Engineer: The target is a nucleotidyltransferase family protein from Sulfuricurvum sp.: MVATNDILVKLRELKPLLAERYALTRIGLFGSFARNEASESSDIDVVVEMEGKFRSYLEVQDLLEQSLSHKIDLIRLHDHMRPRFKNRILQEALYV

The starting binder is a nanobody, numbered sequentially along its chain: EVQLVESGGGLVQAGGSLRLSCVASGIILSDSVNAWYRQPPGNERDWVATIVKRLTAYADSVKGRFTVSRDNAKNTLYLQMNSLEPEDTATYYCWDLKAMIWGQGTLVTVSS

In silico complex, binder last:
């Protein structure tokens, strides 16, 4: 099973490329891996602040899935999210 | 027995060029994210460039002068360094994200 710290290191290493190519400003881990509750079947929940183009979202999801060799549940933070959902993510996220 | 071996470093005059190589064994580079880092004398290791699939990114200090590439048939990562400056003097390391390993480094010295 992939460890939370290894995921965080890998996200940190990807951050410069994502910043340059997708205007990414923040990236973090949340959900079961951030809570130390992940099982072998858990998806990796990743939160980003980046440009809002749908094509870019799909490209970043694909890149993360291939780079981490895991299924990624990617959430882009934006102003129109439901406030309770956004606040939960912000409280849980481990940003790199 | 995963290994990354850098080569191609040496002494070069300012304005010159060098091409660094990093040969991988025990892993396939095309399945991973690869990066070059450098450690100037007496300083910390700094990020230089990253390649994943067809995408590349560069530190501001090297943008336009350095090019990262891979030859998948040779399982080799390259760094083409042009218009070298004395500030580029460092030991250059390659890194593989999937295996989370470094190479041994290759020294580049740029004389003024």
């Amino acid at each position: 099973m992939v460890a939370t710290n290894d995921i965080l290191v890998k996200l940190r290493e990807l951050k410069p490329l994502l910043a340059e190519r997708y205007a990414l400003t923040r990236i973090g881990l949340f959900g079961s891996f951030a809570r130390n509750e992940a099982s072998e079947s858990s998806d990796i929940d990743v939160v980003v602040e980046m440009e809002g183009k749908f094509r870019s979202y799909l490209e970043v999801q694909d890149l993360l899935e291939q780079s981490l060799s895991h299924k990624i549940d990617l959430i882009r933070l934006h102003d129109h999210m439901r406030p309770r959902f956004k606040n939960r993510i912000l409280q849980e996220a481990l940003y790199v | 027995e995963v290994q990354l071996v850098e080569s191609g470093g040496g002494l070069v005059q300012a304005g010159g060029s060098l091409r660094l190589s990093c040969v991988a064994s025990g892993i396939i580079l095309s399945d991973s994210v690869n990066a070059w880092y450098r450690q100037p004398p007496g300083n910390e290791r700094d990020w230089v460039a990253t390649i994943v699939k067809r995408l590349t990114a560069y530190a501001d200090s090297v943008k336009g002068r350095f090019t990262v590439s891979r030859d998948n048939a040779k399982n080799t990562l390259y760094l083409q360094m042009n218009s070298l400056e004395p500030e580029d003097t460092a030991t250059y390391y390659c890194w593989d994200l999937k295996a989370m390993i470094w190479g041994q480094g290759t020294l580049v010295t740029v004389s003024s």

Analyst: All structures and binding effects here are computed predictions, not measurements.

Engineer: Should the binder changes Leu55 to Lys in CDR2 and Leu97 to Tyr in CDR3 be avoided?

Analyst: As a pair, yes: predicted binding drops far below that of the starting design, our reference. There, Leu55 rests against target Arg21, and Leu97 against target Lys10 and Leu14. The mutant has no reliable pose, but a lysine beside that arginine may be repelled.

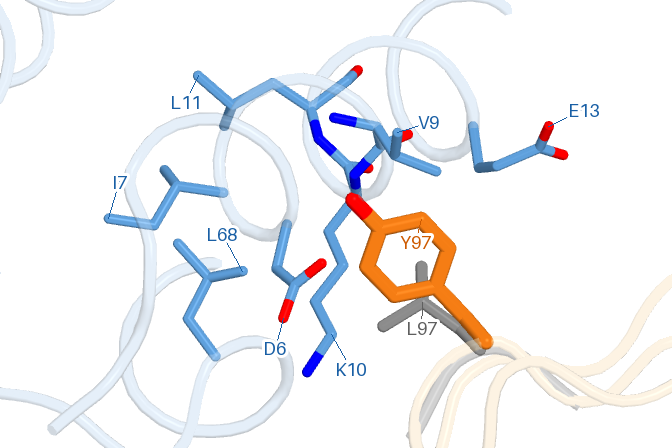
Leu97 to Tyr, overlaid on the reference pose, with the old side chain gray, the new one orange, and target residues including Lys10 and Glu13 blue. The close-ups each come from a single predicted structure, whose polar contacts are dashed; the text goes by what most predictions agree on, which may be fewer bonds.

Engineer: Should I expect Leu97 to Trp with Lys98 to Tyr, both in CDR3, to leave binding intact, or change it?

Analyst: Change it, much for the worse, the predictions say. Lys98 only grazes target Lys10 and Ser69, whereas Leu97 is packed into the interface. Tryptophan may be too large there, though the new contacts are uncertain.

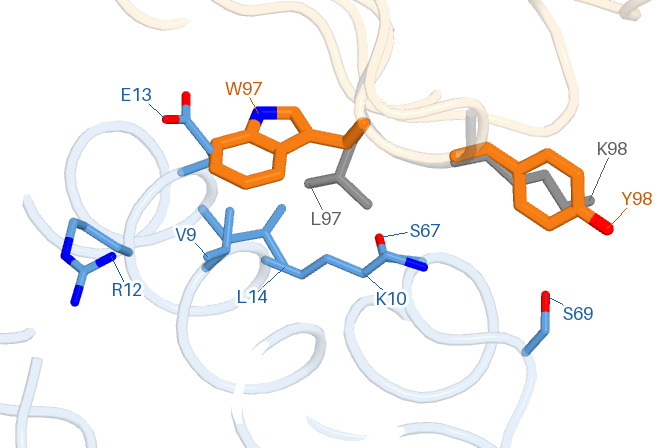
Leu97 to Trp and Lys98 to Tyr, overlaid on the reference pose near target Lys10, Leu14 and Ser69.

Engineer: Does Thr50 to Asp in CDR2, with Leu97 to Asn, help or hurt?

Analyst: It hurts predicted binding badly. Thr50 normally lies against target Leu17, as Leu97 does against target Leu14. No dependable pose emerges, plausibly because charged or strongly polar groups are costly to bury against leucines.

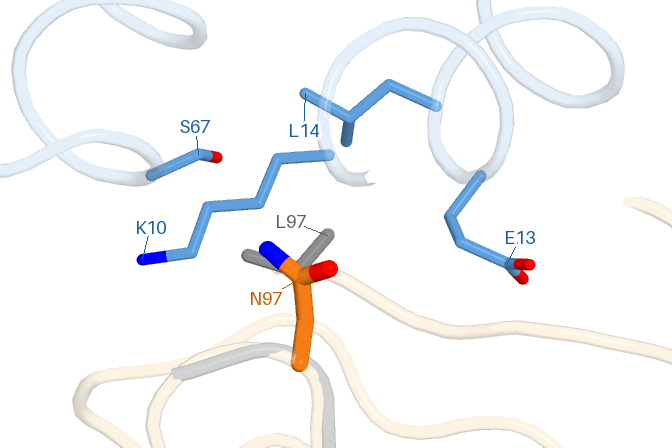
Leu97 to Asn, overlaid on the reference pose near target Lys10, Glu13 and Leu14.

Engineer: Could Lys53 to Gln and Ala57 to His, both in CDR2, cost the binder some grip?

Analyst: Yes, the modelled grip loosens greatly. In the reference, Lys53 hydrogen-bonds to target Gln66, and Ala57 tucks against target Leu17 and Glu20. The mutant's placement is unclear, but a ring may not fit where a methyl group does.

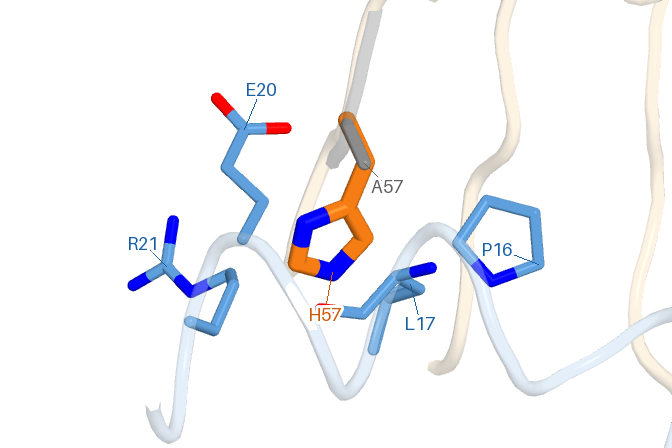
Ala57 to His, overlaid on the reference pose near target Leu17 and Glu20.

Engineer: Should I avoid Val52 to Arg with Ala57 to Phe, also in CDR2?

Analyst: Yes, computed binding falls steeply. Val52 makes a nonpolar contact with target Leu63. Arginine would bring charge to that spot, while phenylalanine could crowd target Leu17. Without a trustworthy pose, either explanation remains possible.

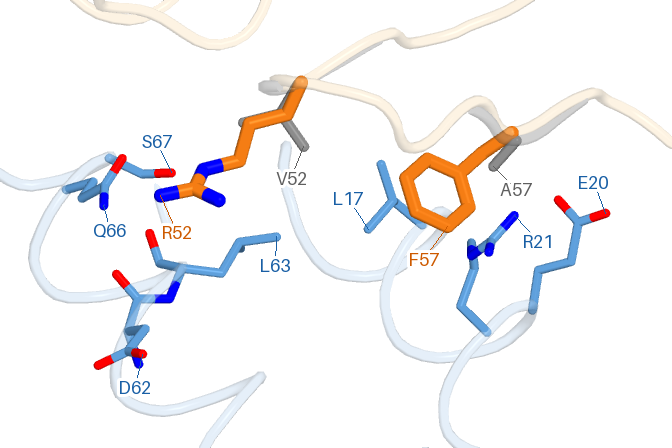
Val52 to Arg and Ala57 to Phe, overlaid on the reference pose near target Leu17, Glu20 and Leu63.

Engineer: Would Val33 to Ile in CDR1, with Ala57 to His, preserve binding or alter it?

Analyst: Alter it, with a large predicted loss. Val33 touches target Leu14, and the replacements cannot be placed reliably. Every mutant enlarging Ala57 so far fares badly, which suggests limited room, although each carries another change.

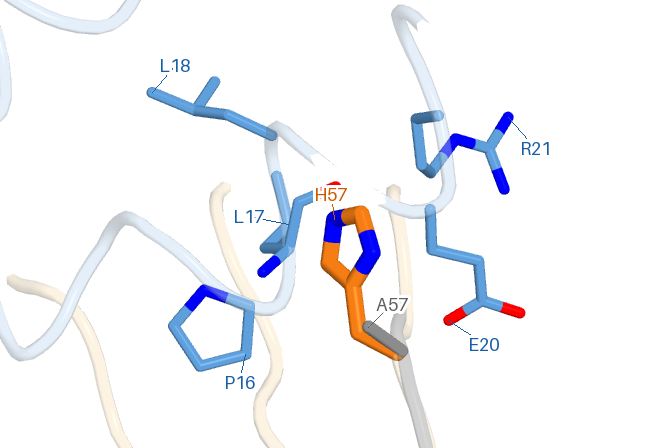
Ala57 to His, overlaid on the reference pose near target Pro16, Leu17 and Glu20.

Engineer: Does Val33 to Met with Lys53 to Tyr help or hurt?

Analyst: It hurts predicted binding, though less severely than the earlier pairs. Methionine lengthens the side chain facing target Leu14, and tyrosine replaces the lysine bonded to target Gln66. The pose is too uncertain to show what takes over those contacts.

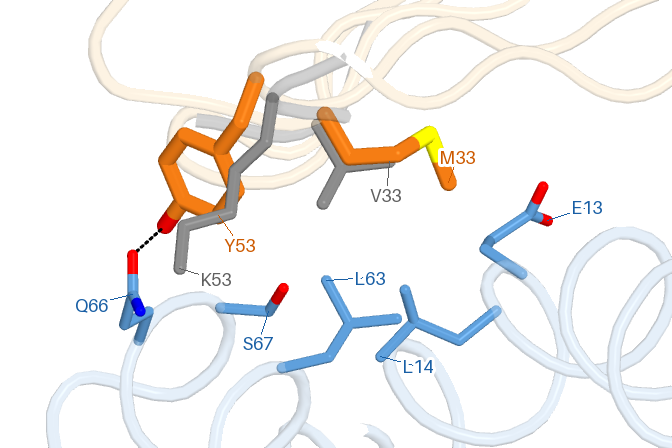
Lys53 to Tyr and Val33 to Met, with target Leu14, Leu63 and Gln66.

Engineer: Could Val33 to Ile with Leu55 to Phe weaken the binder's hold?

Analyst: Yes, the expected hold is far weaker. Both side chains stay hydrophobic but grow, at positions that meet target Leu14 and Arg21 respectively. No clear arrangement results, so shape may matter here as well as hydrophobicity.

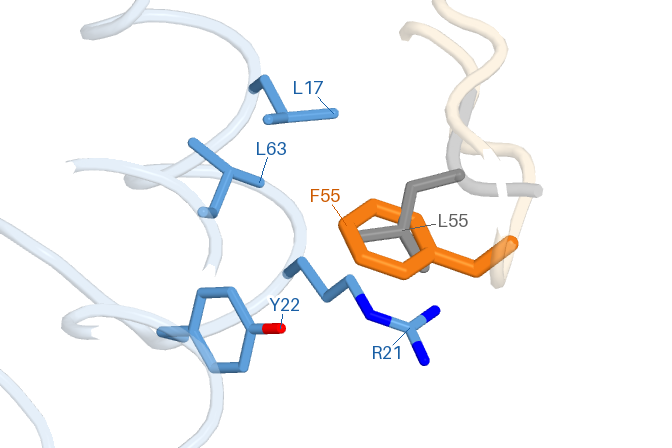
Leu55 to Phe, with target Leu17, Arg21, Tyr22 and Leu63.

Engineer: Should Leu55 to Arg, with Met100 to Arg in CDR3, be avoided?

Analyst: Yes, predicted binding drops sharply. Met100 lies across target Asp6, Val9 and Lys10. Arginine might in principle pair with that aspartate, but no convincing pose supports it. The new positive charges may instead be repelled by target Lys10 and Arg21.

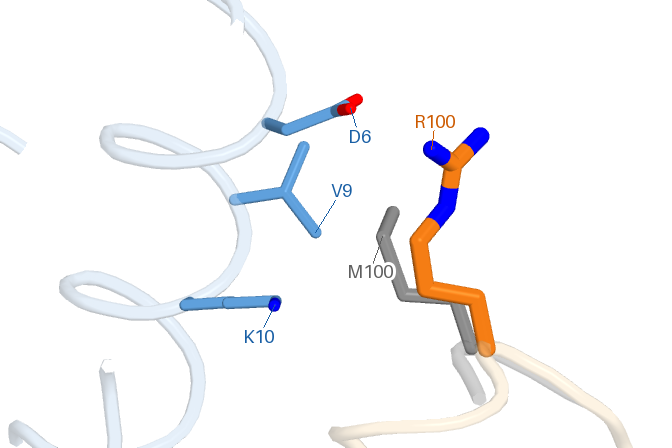
Met100 to Arg, overlaid on the reference pose near target Asp6, Val9 and Lys10.

Engineer: Should I expect Val52 to Tyr and Tyr58 to His, both in CDR2, to leave binding intact, or change it?

Analyst: Change it, much for the better in the predictions, and this mutant becomes the reference. Tyr52 meets target Leu63 as valine did. Tyr58 only brushed target Glu20, and His58 has no lasting contact. Binder Lys53 even loses its hydrogen bond and packing with target Gln66. The tyrosine ring may cover the leucine better, but the contacts don't explain so large a gain.

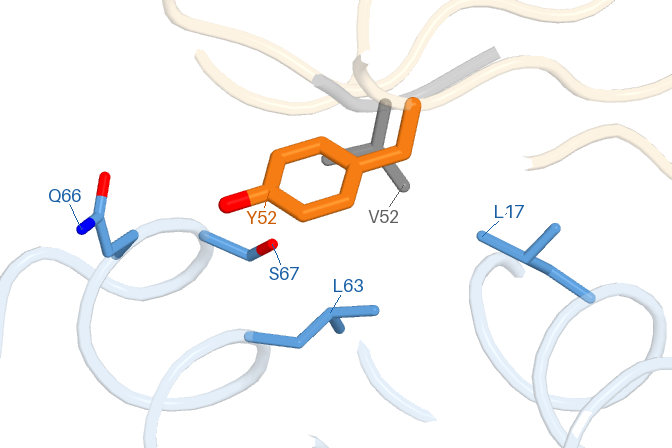
Val52 to Tyr, with target Leu17, Leu63, Gln66 and Ser67.

Engineer: From there, does reverting Tyr52 to Val, with Met100 to Lys, help or hurt?

Analyst: It hurts computed binding greatly. The ring against target Leu63 is gone, and no reliable pose remains. Lysine, like arginine before it, may be a poor substitute for uncharged methionine beside target Val9 and Lys10, so the reversion alone can't be blamed.

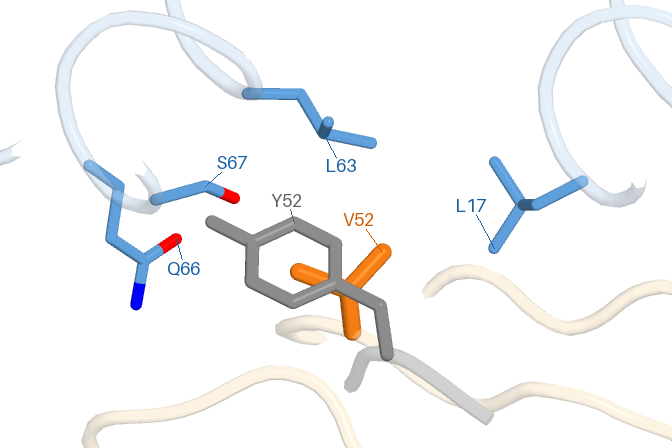
Tyr52 to Val, with target Leu17, Leu63, Gln66 and Ser67.

Engineer: Could Leu55 to Gly and Thr56 to Tyr, in CDR2, cost some grip?

Analyst: Yes, the predicted grip is far looser. In this reference Leu55 leans on target Arg21 and Tyr22, while Thr56 skims target Leu17, Glu20 and Arg21. The new contacts are unresolved, but glycine removes a packing side chain and may make the loop floppier.

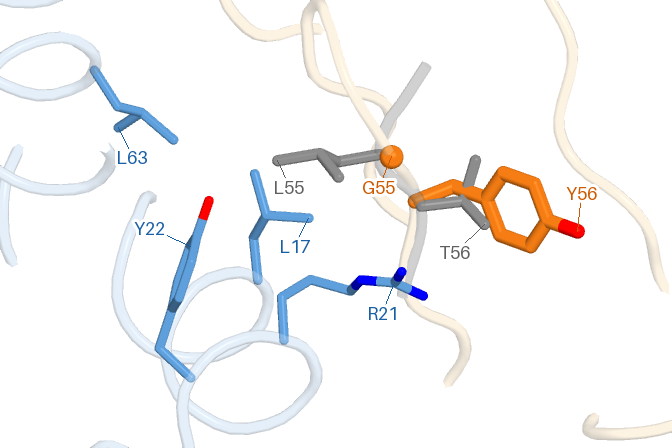
Leu55 to Gly and Thr56 to Tyr, overlaid on the reference pose near target Leu17, Arg21 and Tyr22.

Engineer: Should Tyr52 to Thr with Leu97 to Phe be avoided?

Analyst: No, it boosts predicted binding and becomes the reference, keeping His58. Phe97 retains leucine's contacts with target Lys10, Leu14 and Ser67, adding packing with target Glu13 and a backbone hydrogen bond to Lys10. Thr52 only grazes target Leu63 and Gln66.

The pose also shifts. Binder Val33 moves from target Leu14 to Gln66 and Ser67, binder Tyr37 now bonds to the backbone of target Glu13, and binder Leu55 leaves target Arg21. The flat, nonpolar ring plausibly suits this helix surface, though shrinking residue 52 may help permit the shift.

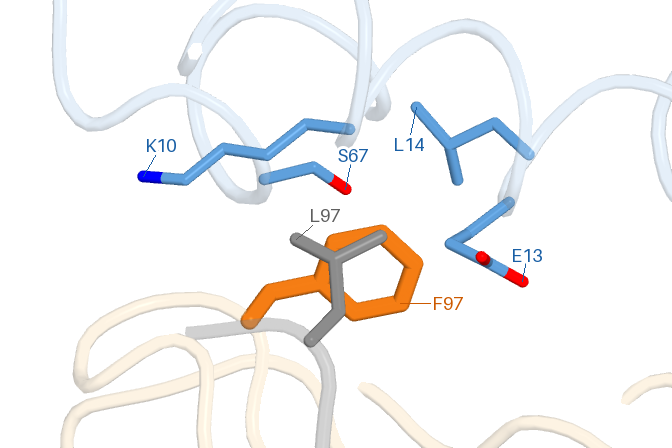
Leu97 to Phe, with target Lys10, Glu13, Leu14 and Ser67.

Engineer: Would Val33 to Leu with Lys98 to Phe leave binding as it is, or change it?

Analyst: Change it, with modelled binding far worse. Leucine may fit poorly where Val33 now meets target Gln66 and Ser67, and phenylalanine replaces a lysine that scarcely reaches target Lys10 and Ser69. The pose is uncertain, as in the other mutants that enlarge Val33.

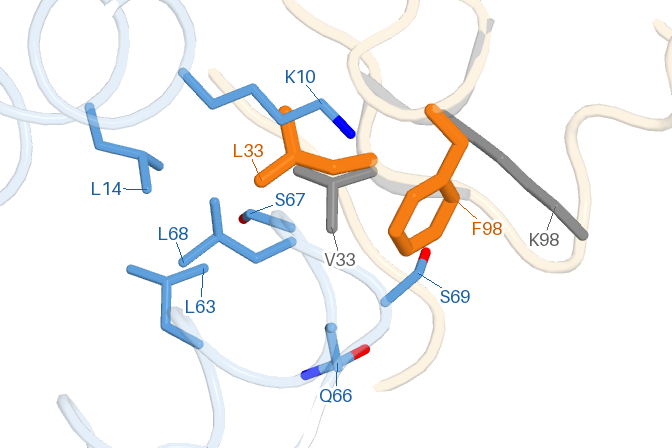
Lys98 to Phe and Val33 to Leu, overlaid on the reference pose near target Lys10, Gln66 and Ser67.

Engineer: Does Arg54 to Gln in CDR2, with Met100 to Leu, help or hurt?

Analyst: It hurts predicted binding. Arg54 forms a salt bridge with target Asp62, whereas Gln54 hydrogen-bonds to target Gln66. Leu100 still covers target Asp6, Val9 and Lys10, and binder Trp95 gains contact with that valine. The lost charge pair is a plausible cause, but leucine may also fit less well than flexible methionine.

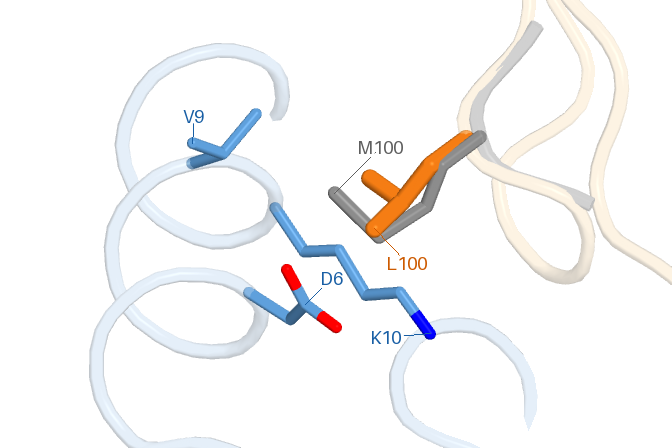
Met100 to Leu, with target Asp6, Val9 and Lys10.

Engineer: Could Arg54 to Phe with Phe97 to Pro loosen the grip?

Analyst: Yes, the computed grip weakens greatly, with no credible pose. Phe54 cannot form the salt bridge to target Asp62. Proline removes the aromatic ring from target Glu13 and Leu14, and its constrained backbone may disrupt the hydrogen bond to target Lys10.

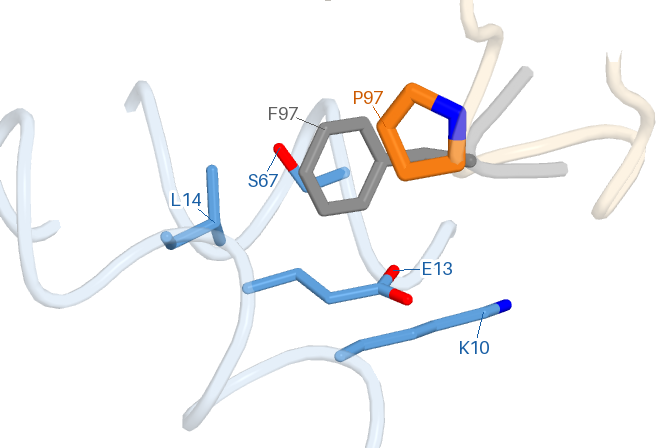
Phe97 to Pro, with target Lys10, Glu13, Leu14 and Ser67.

Engineer: Should I avoid Thr52 to Leu with Ala59 to Val, in CDR2?

Analyst: Yes, expected binding drops steeply. Thr52 only brushes target Leu63 and Gln66, as Ala59 does target Glu20, and the mutant cannot be placed with confidence. These light contacts don't explain the loss, particularly as the larger tyrosine fits at 52 in the previous reference.

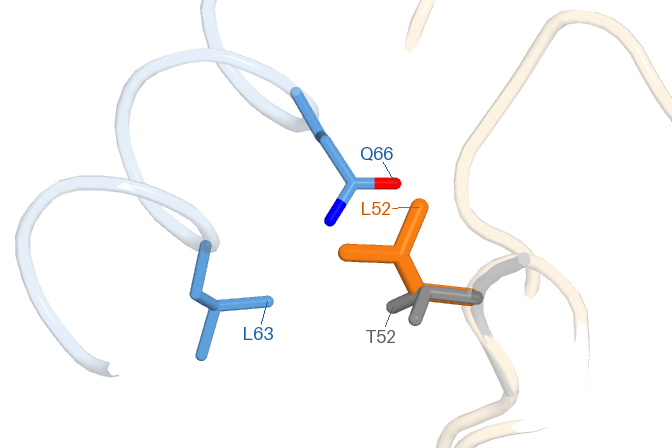
Thr52 to Leu, overlaid on the reference pose near target Leu63 and Gln66.

Engineer: Should I expect Ala59 to Lys with Phe97 to Met to preserve binding, or change it?

Analyst: Change it, for the worse in the predictions. Lys59 finds no steady partner, despite target Glu20 nearby. Met97 touches target Lys10, Glu13 and Leu14, but lacks the backbone hydrogen bond and the contact with target Ser67.

Binder Val33 returns from target Gln66 to Leu14, binder Tyr37 regains its earlier bond to target Glu13, binder Thr52 settles against target Leu63, and binder Trp47 leaves target Leu17. This partial reversal suggests that Phe97 supports the shifted pose.

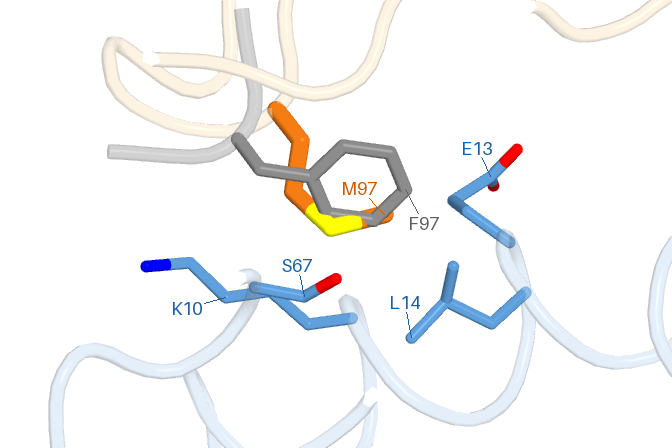
Phe97 to Met, with target Lys10, Glu13, Leu14 and Ser67.

Engineer: Does Thr52 to Val with Met100 to Leu help or hurt?

Analyst: It hurts predicted binding severely. Valine swaps a hydroxyl for a methyl near target Leu63 and Gln66, and leucine brings branching near target Asp6, Val9 and Lys10. Each appears in an earlier design with a defined pose, yet this mutant has none, and the contacts don't say why.

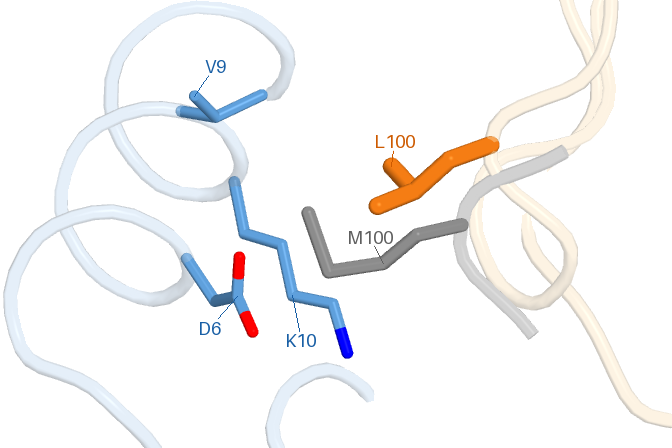
Met100 to Leu, with target Asp6, Val9 and Lys10.

Engineer: Which design is best overall?

Analyst: The one carrying Val52 to Thr, Tyr58 to His and Leu97 to Phe, which has a confidently modelled interface and far better predicted binding than the start: EVQLVESGGGLVQAGGSLRLSCVASGIILSDSVNAWYRQPPGNERDWVATITKRLTAHADSVKGRFTVSRDNAKNTLYLQMNSLEPEDTATYYCWDFKAMIWGQGTLVTVSS

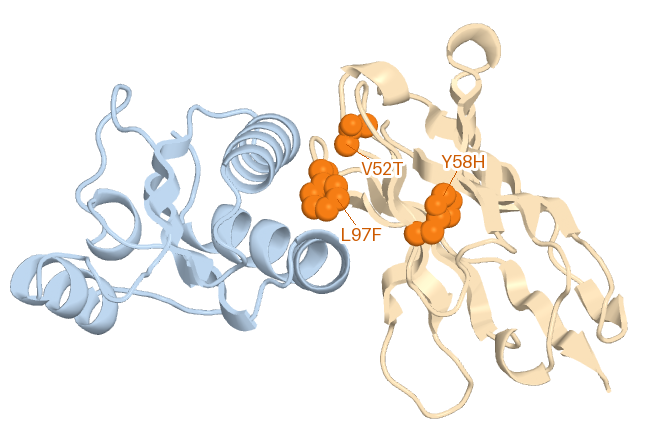
The final complex, with the target pale blue, the binder pale orange and the side chains that differ from the start as orange spheres.

Engineer: What does this target want from a binder?

Analyst: The predictions favor closely fitted, mostly nonpolar side chains along its helices. In CDR3, they favor Phe97 against target Lys10, Glu13, Leu14 and Ser67, and flexible, uncharged Met100 over target Asp6, Val9 and Lys10. Compact side chains suit the other loops, with Val33 against target Gln66 and Ser67, and Thr50 and Ala57 against target Leu17. Positively charged Arg54 pairs with target Asp62.

The binder's other aromatics contribute too: Trp47 covers target Pro16, Leu17 and Glu20, while Tyr37, Trp95 and Trp102 gather around target Glu13. Binder Asp60 makes a backbone hydrogen bond with target Glu20, though it brings like charges close.

The predictions disfavor mutants that enlarge binder positions 33 or 57, put positive charge at 55 or 100, remove Arg54, or place Tyr, Trp, Asn or Pro at 97. Position 52 seems to depend on its surroundings, with no simple size rule. Because every mutant pairs two changes, each single-position preference remains an inference.